Student: The target is a DUF4248 domain-containing protein from Bacteroides: MNERKIAQEGYVINGFKPFSQLAMEYFPGNPGIDLSRKRMRERIDEDLALAAKLSALGYTSHTTYLSPKMQEIIVLYLGPPYIVVPHIYLTLFDEKKL

The starting binder is a nanobody, with both chains numbered sequentially as shown: EVQLVESGGGVVQPGRSLRLSCAASGFTLSDYPMHWVRQAPGKGLEWIGNILDSGSTYYNPSLKSLVTISRDDSTNTLYLQMNSLRAEDTAIYYCARLGIIDEDGGTRIVAFDYWGKGTLVTVSS

Predicted starting complex, target first:
């Protein structure tokens, strides 16, 4: 989560998503998918408010698929795994590179 | 119309503190997660941290001890307090609103839907 890539489109939520896929988005530098999942569960657990909201939706440490609402809450709390720049703003950031 | 206007940037000596402001109009700050992002010369965008609608804050671990995000709901203004500034903190600083956009077909998109134009901070002796 320390460095976030720039993306031209927003973080898309459409249907259920494997937990491992979301975990790899937030923790892509790990040597394997198991470590990314572990780090993502630890990240959720360290934020008590986030953990409580997810638990109210049925999330547990054994959840393998995330509902759209679970994804929304995660991304709102943690920010998207990439910095998302709407198309209208792209030229602003390109022109302001120093 | 939604607008975000950053201010408080300028030239500052290393080791000093600086507080940036982000004045919001067209929406109530406390209804949305708000974020600070910066872009240093020749670098990509770097996330600094956020303040949630609840008032909870979260920070980039590499910056956690150096920054504080706060909000004044009575003036609809977001703040970034920066301490112990270094040359590497030279950047354009942006505030951004995180929103959810419904697309046709039931797809939802989480994006920074509004950005300020930025305020330049130069840390130089």
């Amino acid at each position: 989560m320390n460095e976030r890539k720039i993306a031209q489109e927003g973080y898309v939520i459409n249907g259920f998503k494997p937990f491992s896929q979301l975990a790899m988005e937030y923790f892509p530098g790990n040597p394997g998918i198991d470590l990314s999942r572990k780090r993502m569960r630890e990240r959720i657990d360290e934020d008590l408010a986030l953990a409580a909201k997810l638990s109210a939706l049925g999330y547990t440490s054994h959840t393998t698929y995330l509902s759209p609402k679970m994804q929304e809450i995660i991304v709102l709390y943690l920010g998207p795994p990439y910095i998302v720049v709407p198309h209208i703003y792209l030229t602003l950031f390109d022109e302001k590179k120093l | 119309e939604v607008q975000l206007v950053e201010s408080g940037g300028g030239v500052v000596q290393p080791g000093r503190s600086l507080r940036l402001s982000c004045a919001a109009s067209g929406f109530t700050l406390s209804d949305y997660p708000m974020h600070w992002v910066r872009q240093a010369p020749g670098k990509g965008l770097e996330w600094i941290g956020n303040i949630l609608d609840s008032g909870s804050t979260y920070y980039n671990p590499s910056l956690k001890s150096l920054v504080t995000i706060s909000r004044d709901d009575s003036t609809n203004t977001l703040y970034l307090q920066m301490n112990s500034l270094r040359a590497e903190d030279t950047a354009i600083y942006y505030c951004a609103r995180l929103g959810i956009i419904d697309e046709d077909g039931g797809t939802r998109i989480v994006a920074f839907d509004y950005w300020g134009k930025g305020t330049l901070v130069t840390v130089s002796s």

Tutor: Every structure and outcome here is a computed prediction, with no experiment to confirm it.

Student: Does V110M make the binder stick better to the target?

Tutor: No, predicted binding stays roughly where it was. In the binder's CDR3 loop, V110 makes a backbone hydrogen bond with target Y11 and rests against target V75. Methionine keeps both and also reaches target I13, E72 and L76, while binder I100 loses touch with L76. The longer side chain may largely redistribute the packing. The starting design remains the running best.

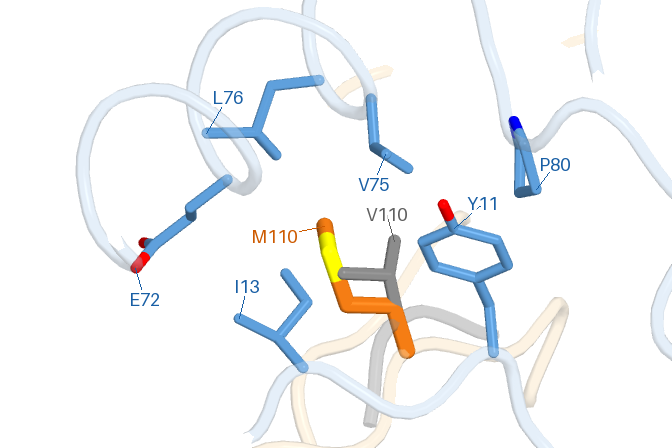
V110M is shown with the old side chain in gray, the new one in orange, and target residues including Y11, V75 and L76 in blue. Dashes in these pictures mark polar contacts in a single prediction; the text follows the consensus of the predictions, so the two can differ.

Student: Does the V110P variant bind less or more avidly than the running best?

Tutor: Less avidly, by prediction, and it cannot be placed reliably on the target. Proline lacks a backbone NH, so it probably disrupts the pairing with target Y11 that valine and methionine both support. V110 stays.

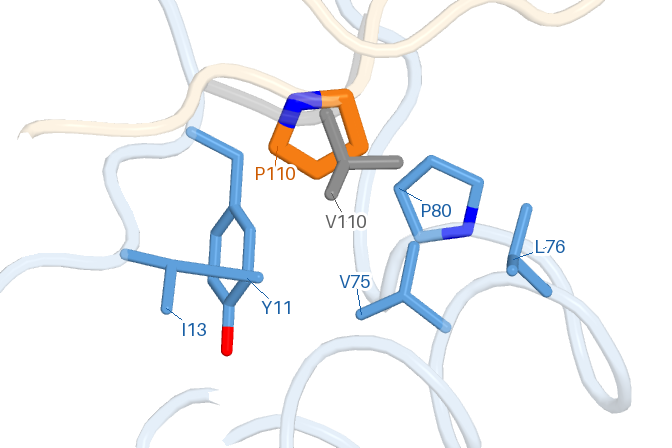
V110P is shown near target Y11, I13 and V75.

Student: With D102Y and I109V, does the binder still hold on as well?

Tutor: Yes, and it is predicted to do even better. In CDR3, D102 has no lasting contact, whereas tyrosine meets target I6. I109 touches target G10, and valine adds target I6 and V12. Better coverage of this nonpolar patch may explain the gain, though neither substitution is isolated. Both enter the running best.

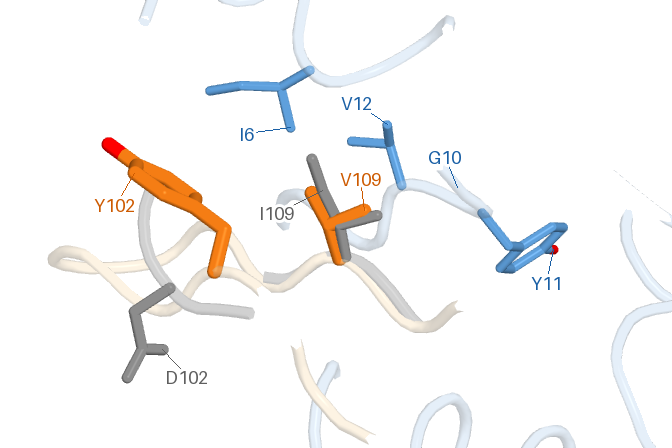
D102Y and I109V are shown with target I6, G10 and V12.

Student: Does the V109P variant hold on more tightly?

Tutor: Seemingly not; its predicted grip loosens greatly, and no dependable bound arrangement emerges. V109 lies against target I6, G10 and V12, between binder residues that pair with the target's backbone. Proline plausibly distorts that strand-like stretch, and V109 is kept.

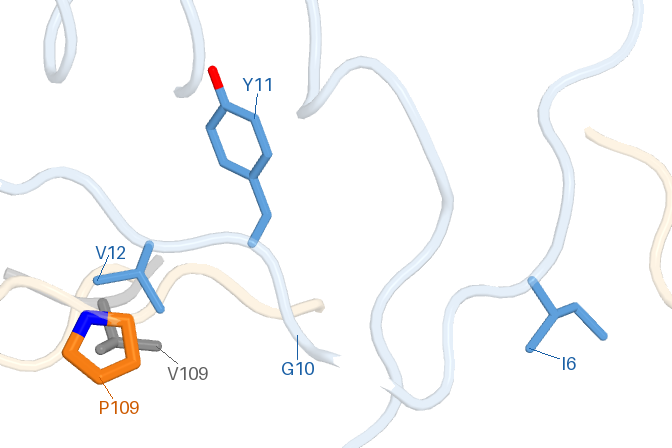
V109P is shown beside target I6, G10, Y11 and V12.

Student: Is the variant with L52V, R108N and D113N a stronger binder?

Tutor: No, it is predicted to be far weaker, and it sits differently. In CDR3, asparagine keeps the backbone bond from R108 to target I13 but loses the packing and salt bridge with target E72. In CDR2, position 52 still touches target Y77, while CDR3 position 113 remains peripheral. The lost charge pair is a likely contributor, but the substitutions cannot be separated. None is kept.

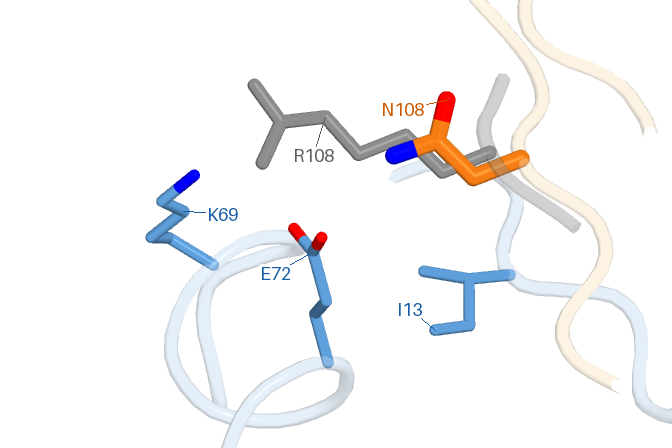
R108N is shown with target I13, K69 and E72.

Student: What outcome would you anticipate from A111I?

Tutor: A large predicted improvement. This CDR3 alanine only grazes target E9 and G10, whereas isoleucine nestles against target G10, V84, V85 and P86. Its branched hydrocarbon seems to fill a nonpolar space that alanine leaves open. Elsewhere, binder framework residues W47 and Y94 gain contacts with target L78 and L92, respectively, although some loop contacts fade. This becomes the running best.

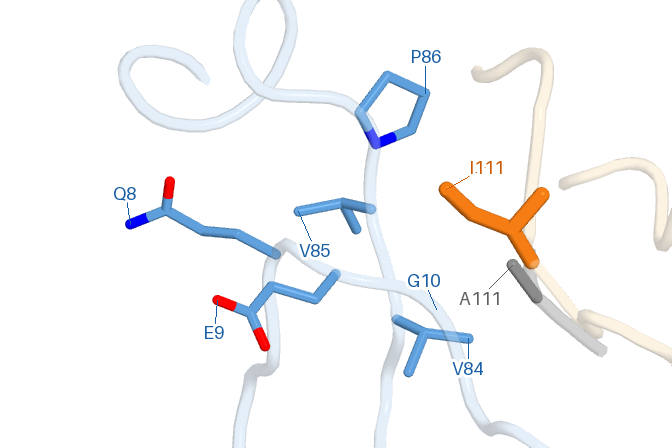
A111I is shown among target G10, V84, V85 and P86.

Student: Does Y58W make the binder stick better?

Tutor: No, it makes predicted binding worse. In CDR2, Y58 rests against target D47 and Y77. Tryptophan meets target R43 instead, the binder shifts, and its framework L45 loses target I83 and F93. The larger ring may be harder to accommodate here. Y58 stays.

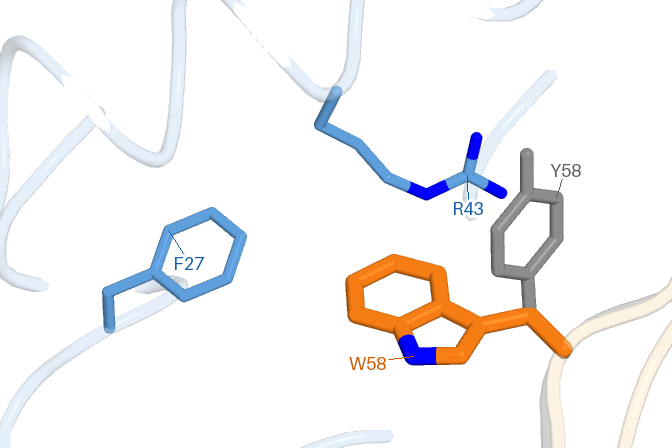
Y58W is shown near target F27 and R43, with the old binder laid onto the new pose.

Student: Does Y58W together with T107F bind less or more avidly?

Tutor: Less avidly, according to the prediction. This time tryptophan retains the contacts with target D47 and Y77. In CDR3, phenylalanine replaces threonine's hydrogen bond to target N14 with packing. These contacts do not clearly explain the decline, and since Y58W is unfavorable alone, T107F cannot be singled out. Neither is carried forward.

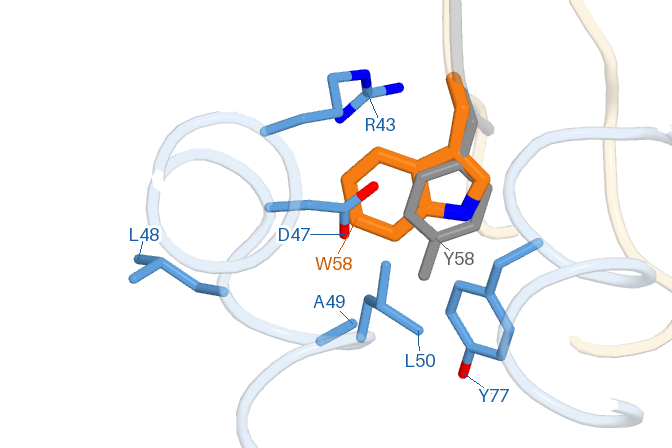
Y58W is shown with target R43, D47 and Y77.

Student: With R108Y and V109I, does the binder still hold on as well?

Tutor: No, it is expected to hold on far less well, and its placement is too uncertain to read new contacts. R108 lies along target I13 and P68 and pairs its charge with target E72, which tyrosine cannot do. That seems a likelier cause than restoring the original isoleucine beside target G10, though neither is isolated. Both are dropped.

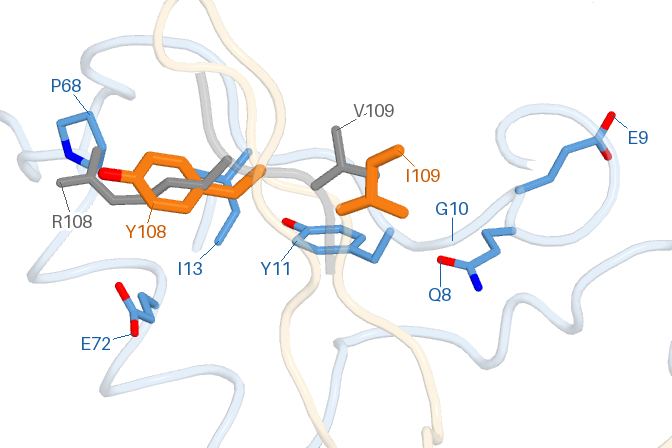
R108Y and V109I are shown near target G10, I13, P68 and E72.

Student: Is the R108F variant a stronger binder?

Tutor: No, it is modelled as far weaker. Phenylalanine preserves the backbone bond to target I13 and touches target I13 and E72, but the salt bridge disappears, as does contact with target P68. This single substitution suggests that bulk cannot replace arginine's positive charge here. R108 stays.

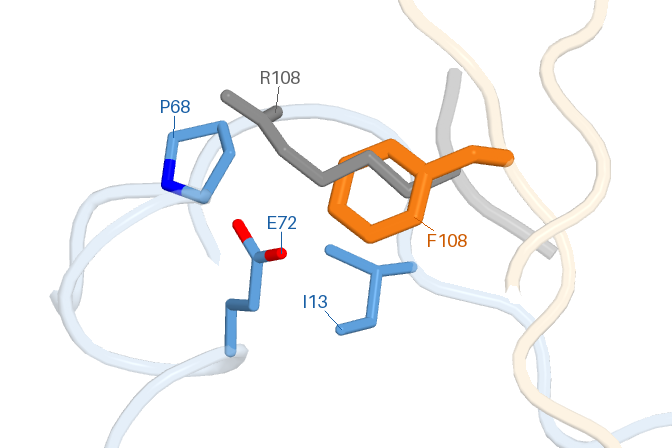
R108F is shown with target I13, P68 and E72.

Student: What would you anticipate from N50S with I111Y?

Tutor: A steep predicted decline, with the binder repositioned. In CDR2, N50 hydrogen-bonds to the backbone of target L76 and Y77, while the shorter serine scarcely reaches Y77. Tyrosine at binder position 111 meets target Q8 and gives up isoleucine's contacts with target G10, V84, V85 and P86. Either loss could matter, and neither substitution is kept.

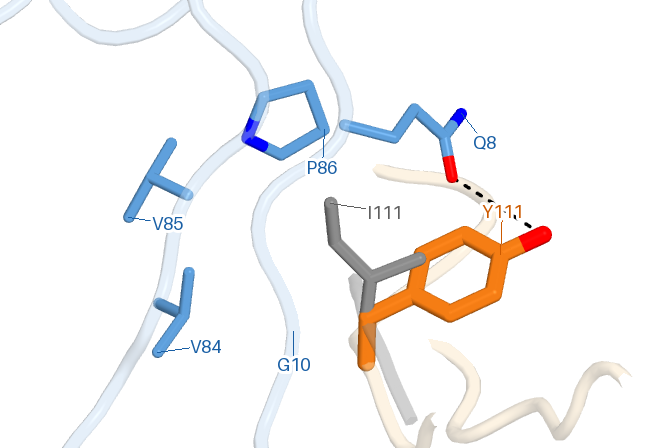
I111Y is shown with target Q8, G10, V84, V85 and P86.

Student: Do Y102H, F112L and Y114R make the binder stick better?

Tutor: No, these CDR3 substitutions make predicted binding much worse. In the running best, Y102 hydrogen-bonds to target E72, which histidine only brushes. Leucine keeps the backbone bond from F112 to target V84 but loses the ring's packing against target P80, I83 and V84. Binder position 114 hardly touches target Y89 either way. The smaller side chains at 102 and 112 may leave gaps, and the running best stands.

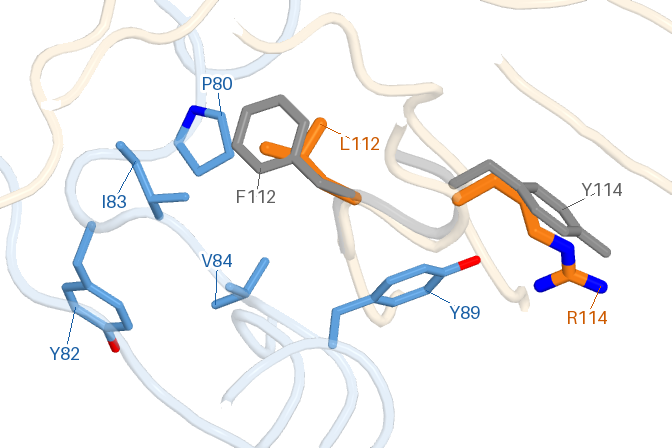
F112L and Y114R are shown with target P80, I83, V84 and Y89.

Student: Does the variant with V110M, I111L and F112M bind less or more avidly?

Tutor: Less avidly, as computed. Binder M110 again adds target I13, E72 and L76. However, L111 retains only target V84 from isoleucine's patch, and M112 merely skims target P80 and I83, losing the backbone bond to V84. All the replacements are hydrophobic, so shape appears to matter as well. None is kept.

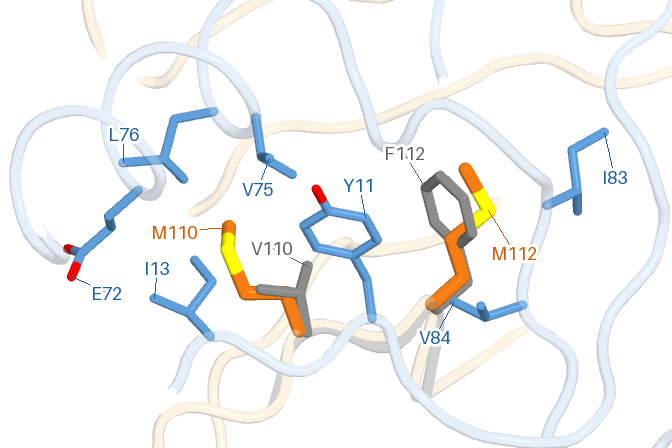
V110M and F112M are shown with target Y11, V75, L76, I83 and V84.

Student: Does H35S with V110M hold on more tightly?

Tutor: Seemingly not; its modelled grip loosens. In CDR1, H35 just brushes target G79, and serine makes no consistent contact. M110 adds target L76, while binder I100 loses target E72. V110M alone is neutral in the starting design, which casts suspicion on H35S, but the background differs and the contacts offer no clear explanation. Both are dropped.

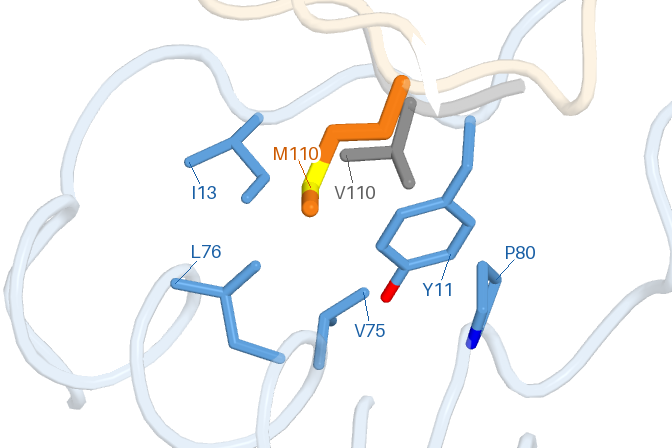
V110M is shown beside target Y11, V75 and L76.

Student: Is the variant with L52Y, I101L and T107F a stronger binder?

Tutor: Yes, it is predicted to be stronger, with a shifted pose. Tyrosine at binder position 52 keeps target Y77 and adds target L76. In CDR3, I101 has no stable partner, whereas leucine reaches target I6 and E9. F107 trades a hydrogen bond to target N14 for packing across target E3, V12 and N14. Binder D53 also gains a hydrogen bond to target Y77. Broader coverage probably helps, but the credit belongs to the set, and all three enter the running best.

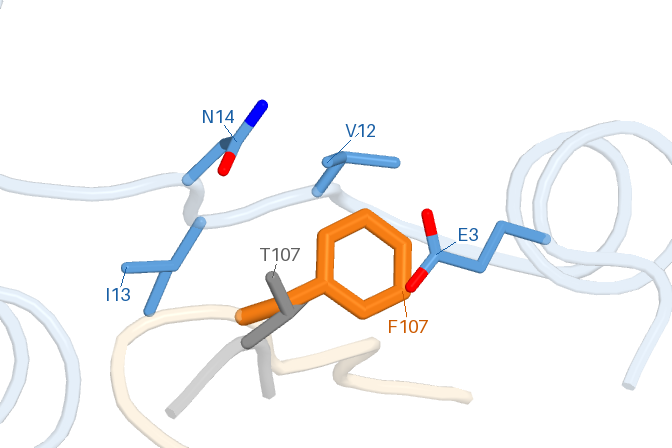
T107F is shown with target E3, V12 and N14.

Student: What would you anticipate from L98F with F107K?

Tutor: A large predicted decline, with no trustworthy pose. In CDR3, L98 fits against target L76 and P80, where phenylalanine might be crowded. Lysine removes the ring that covers target E3, V12 and N14. Either could be responsible, and neither is kept.

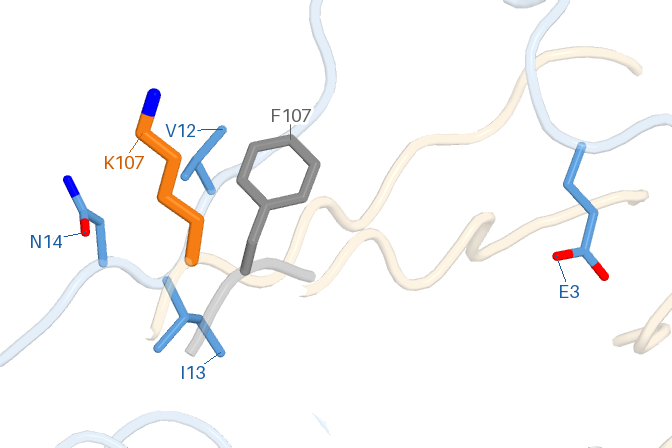
F107K is shown near target E3, V12 and N14.

Student: Does Y52K make the binder stick better?

Tutor: No, predicted binding is far worse. Lysine forms a salt bridge with target D47 and still touches target Y77, but loses target L76. Binder P33 also loses L76, and binder D53 loses its hold on Y77. The new charge pair apparently cannot repay the lost packing and hydrogen bond, so Y52 stays.

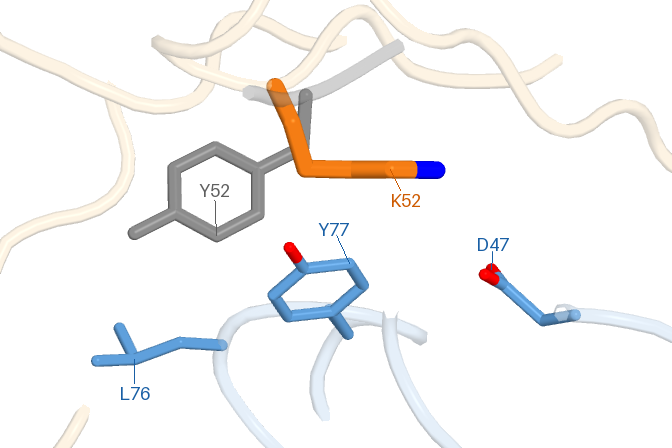
Y52K is shown with target D47, L76 and Y77.

Student: Which design is best overall?

Tutor: The one carrying L52Y, I101L, D102Y, T107F, I109V and A111I has a confidently modelled interface and is predicted to bind far better than the start. Its sequence is: EVQLVESGGGVVQPGRSLRLSCAASGFTLSDYPMHWVRQAPGKGLEWIGNIYDSGSTYYNPSLKSLVTISRDDSTNTLYLQMNSLRAEDTAIYYCARLGILYEDGGFRVVIFDYWGKGTLVTVSS

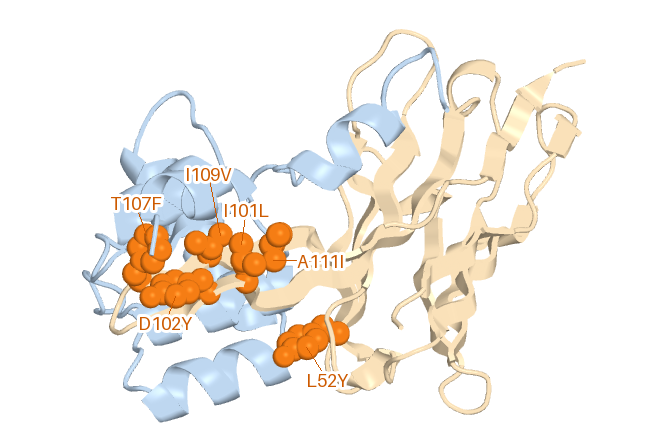
The final complex is shown with the target in pale blue, the binder in pale orange, and side chains that differ from the start as orange spheres.

Student: What does this target want from a binder?

Tutor: The predictions favor a CDR3 whose backbone pairs with target Y11 and I13 through binder positions 110 and 108, with arginine at 108 facing target E72. They favor isoleucine at binder 111, near target P86, which gives the clearest single gain.

Evidence from combined substitutions supports binder F112 against target P80 and I83, and binder L101, Y102, F107 and V109 over the patch around target I6 and V12. In CDR2, the predictions favor Y52 against target L76 and Y77, with N50 bonding to the nearby target backbone. Binder framework L45 and W115 cover target I83 and F93, though no variant tests them.

They disfavor proline at binder 109 or 110, uncharged replacements at 108, lysine at 52 and tryptophan at 58. An added contact or salt bridge is no guarantee of better predicted binding when it disturbs the existing fit.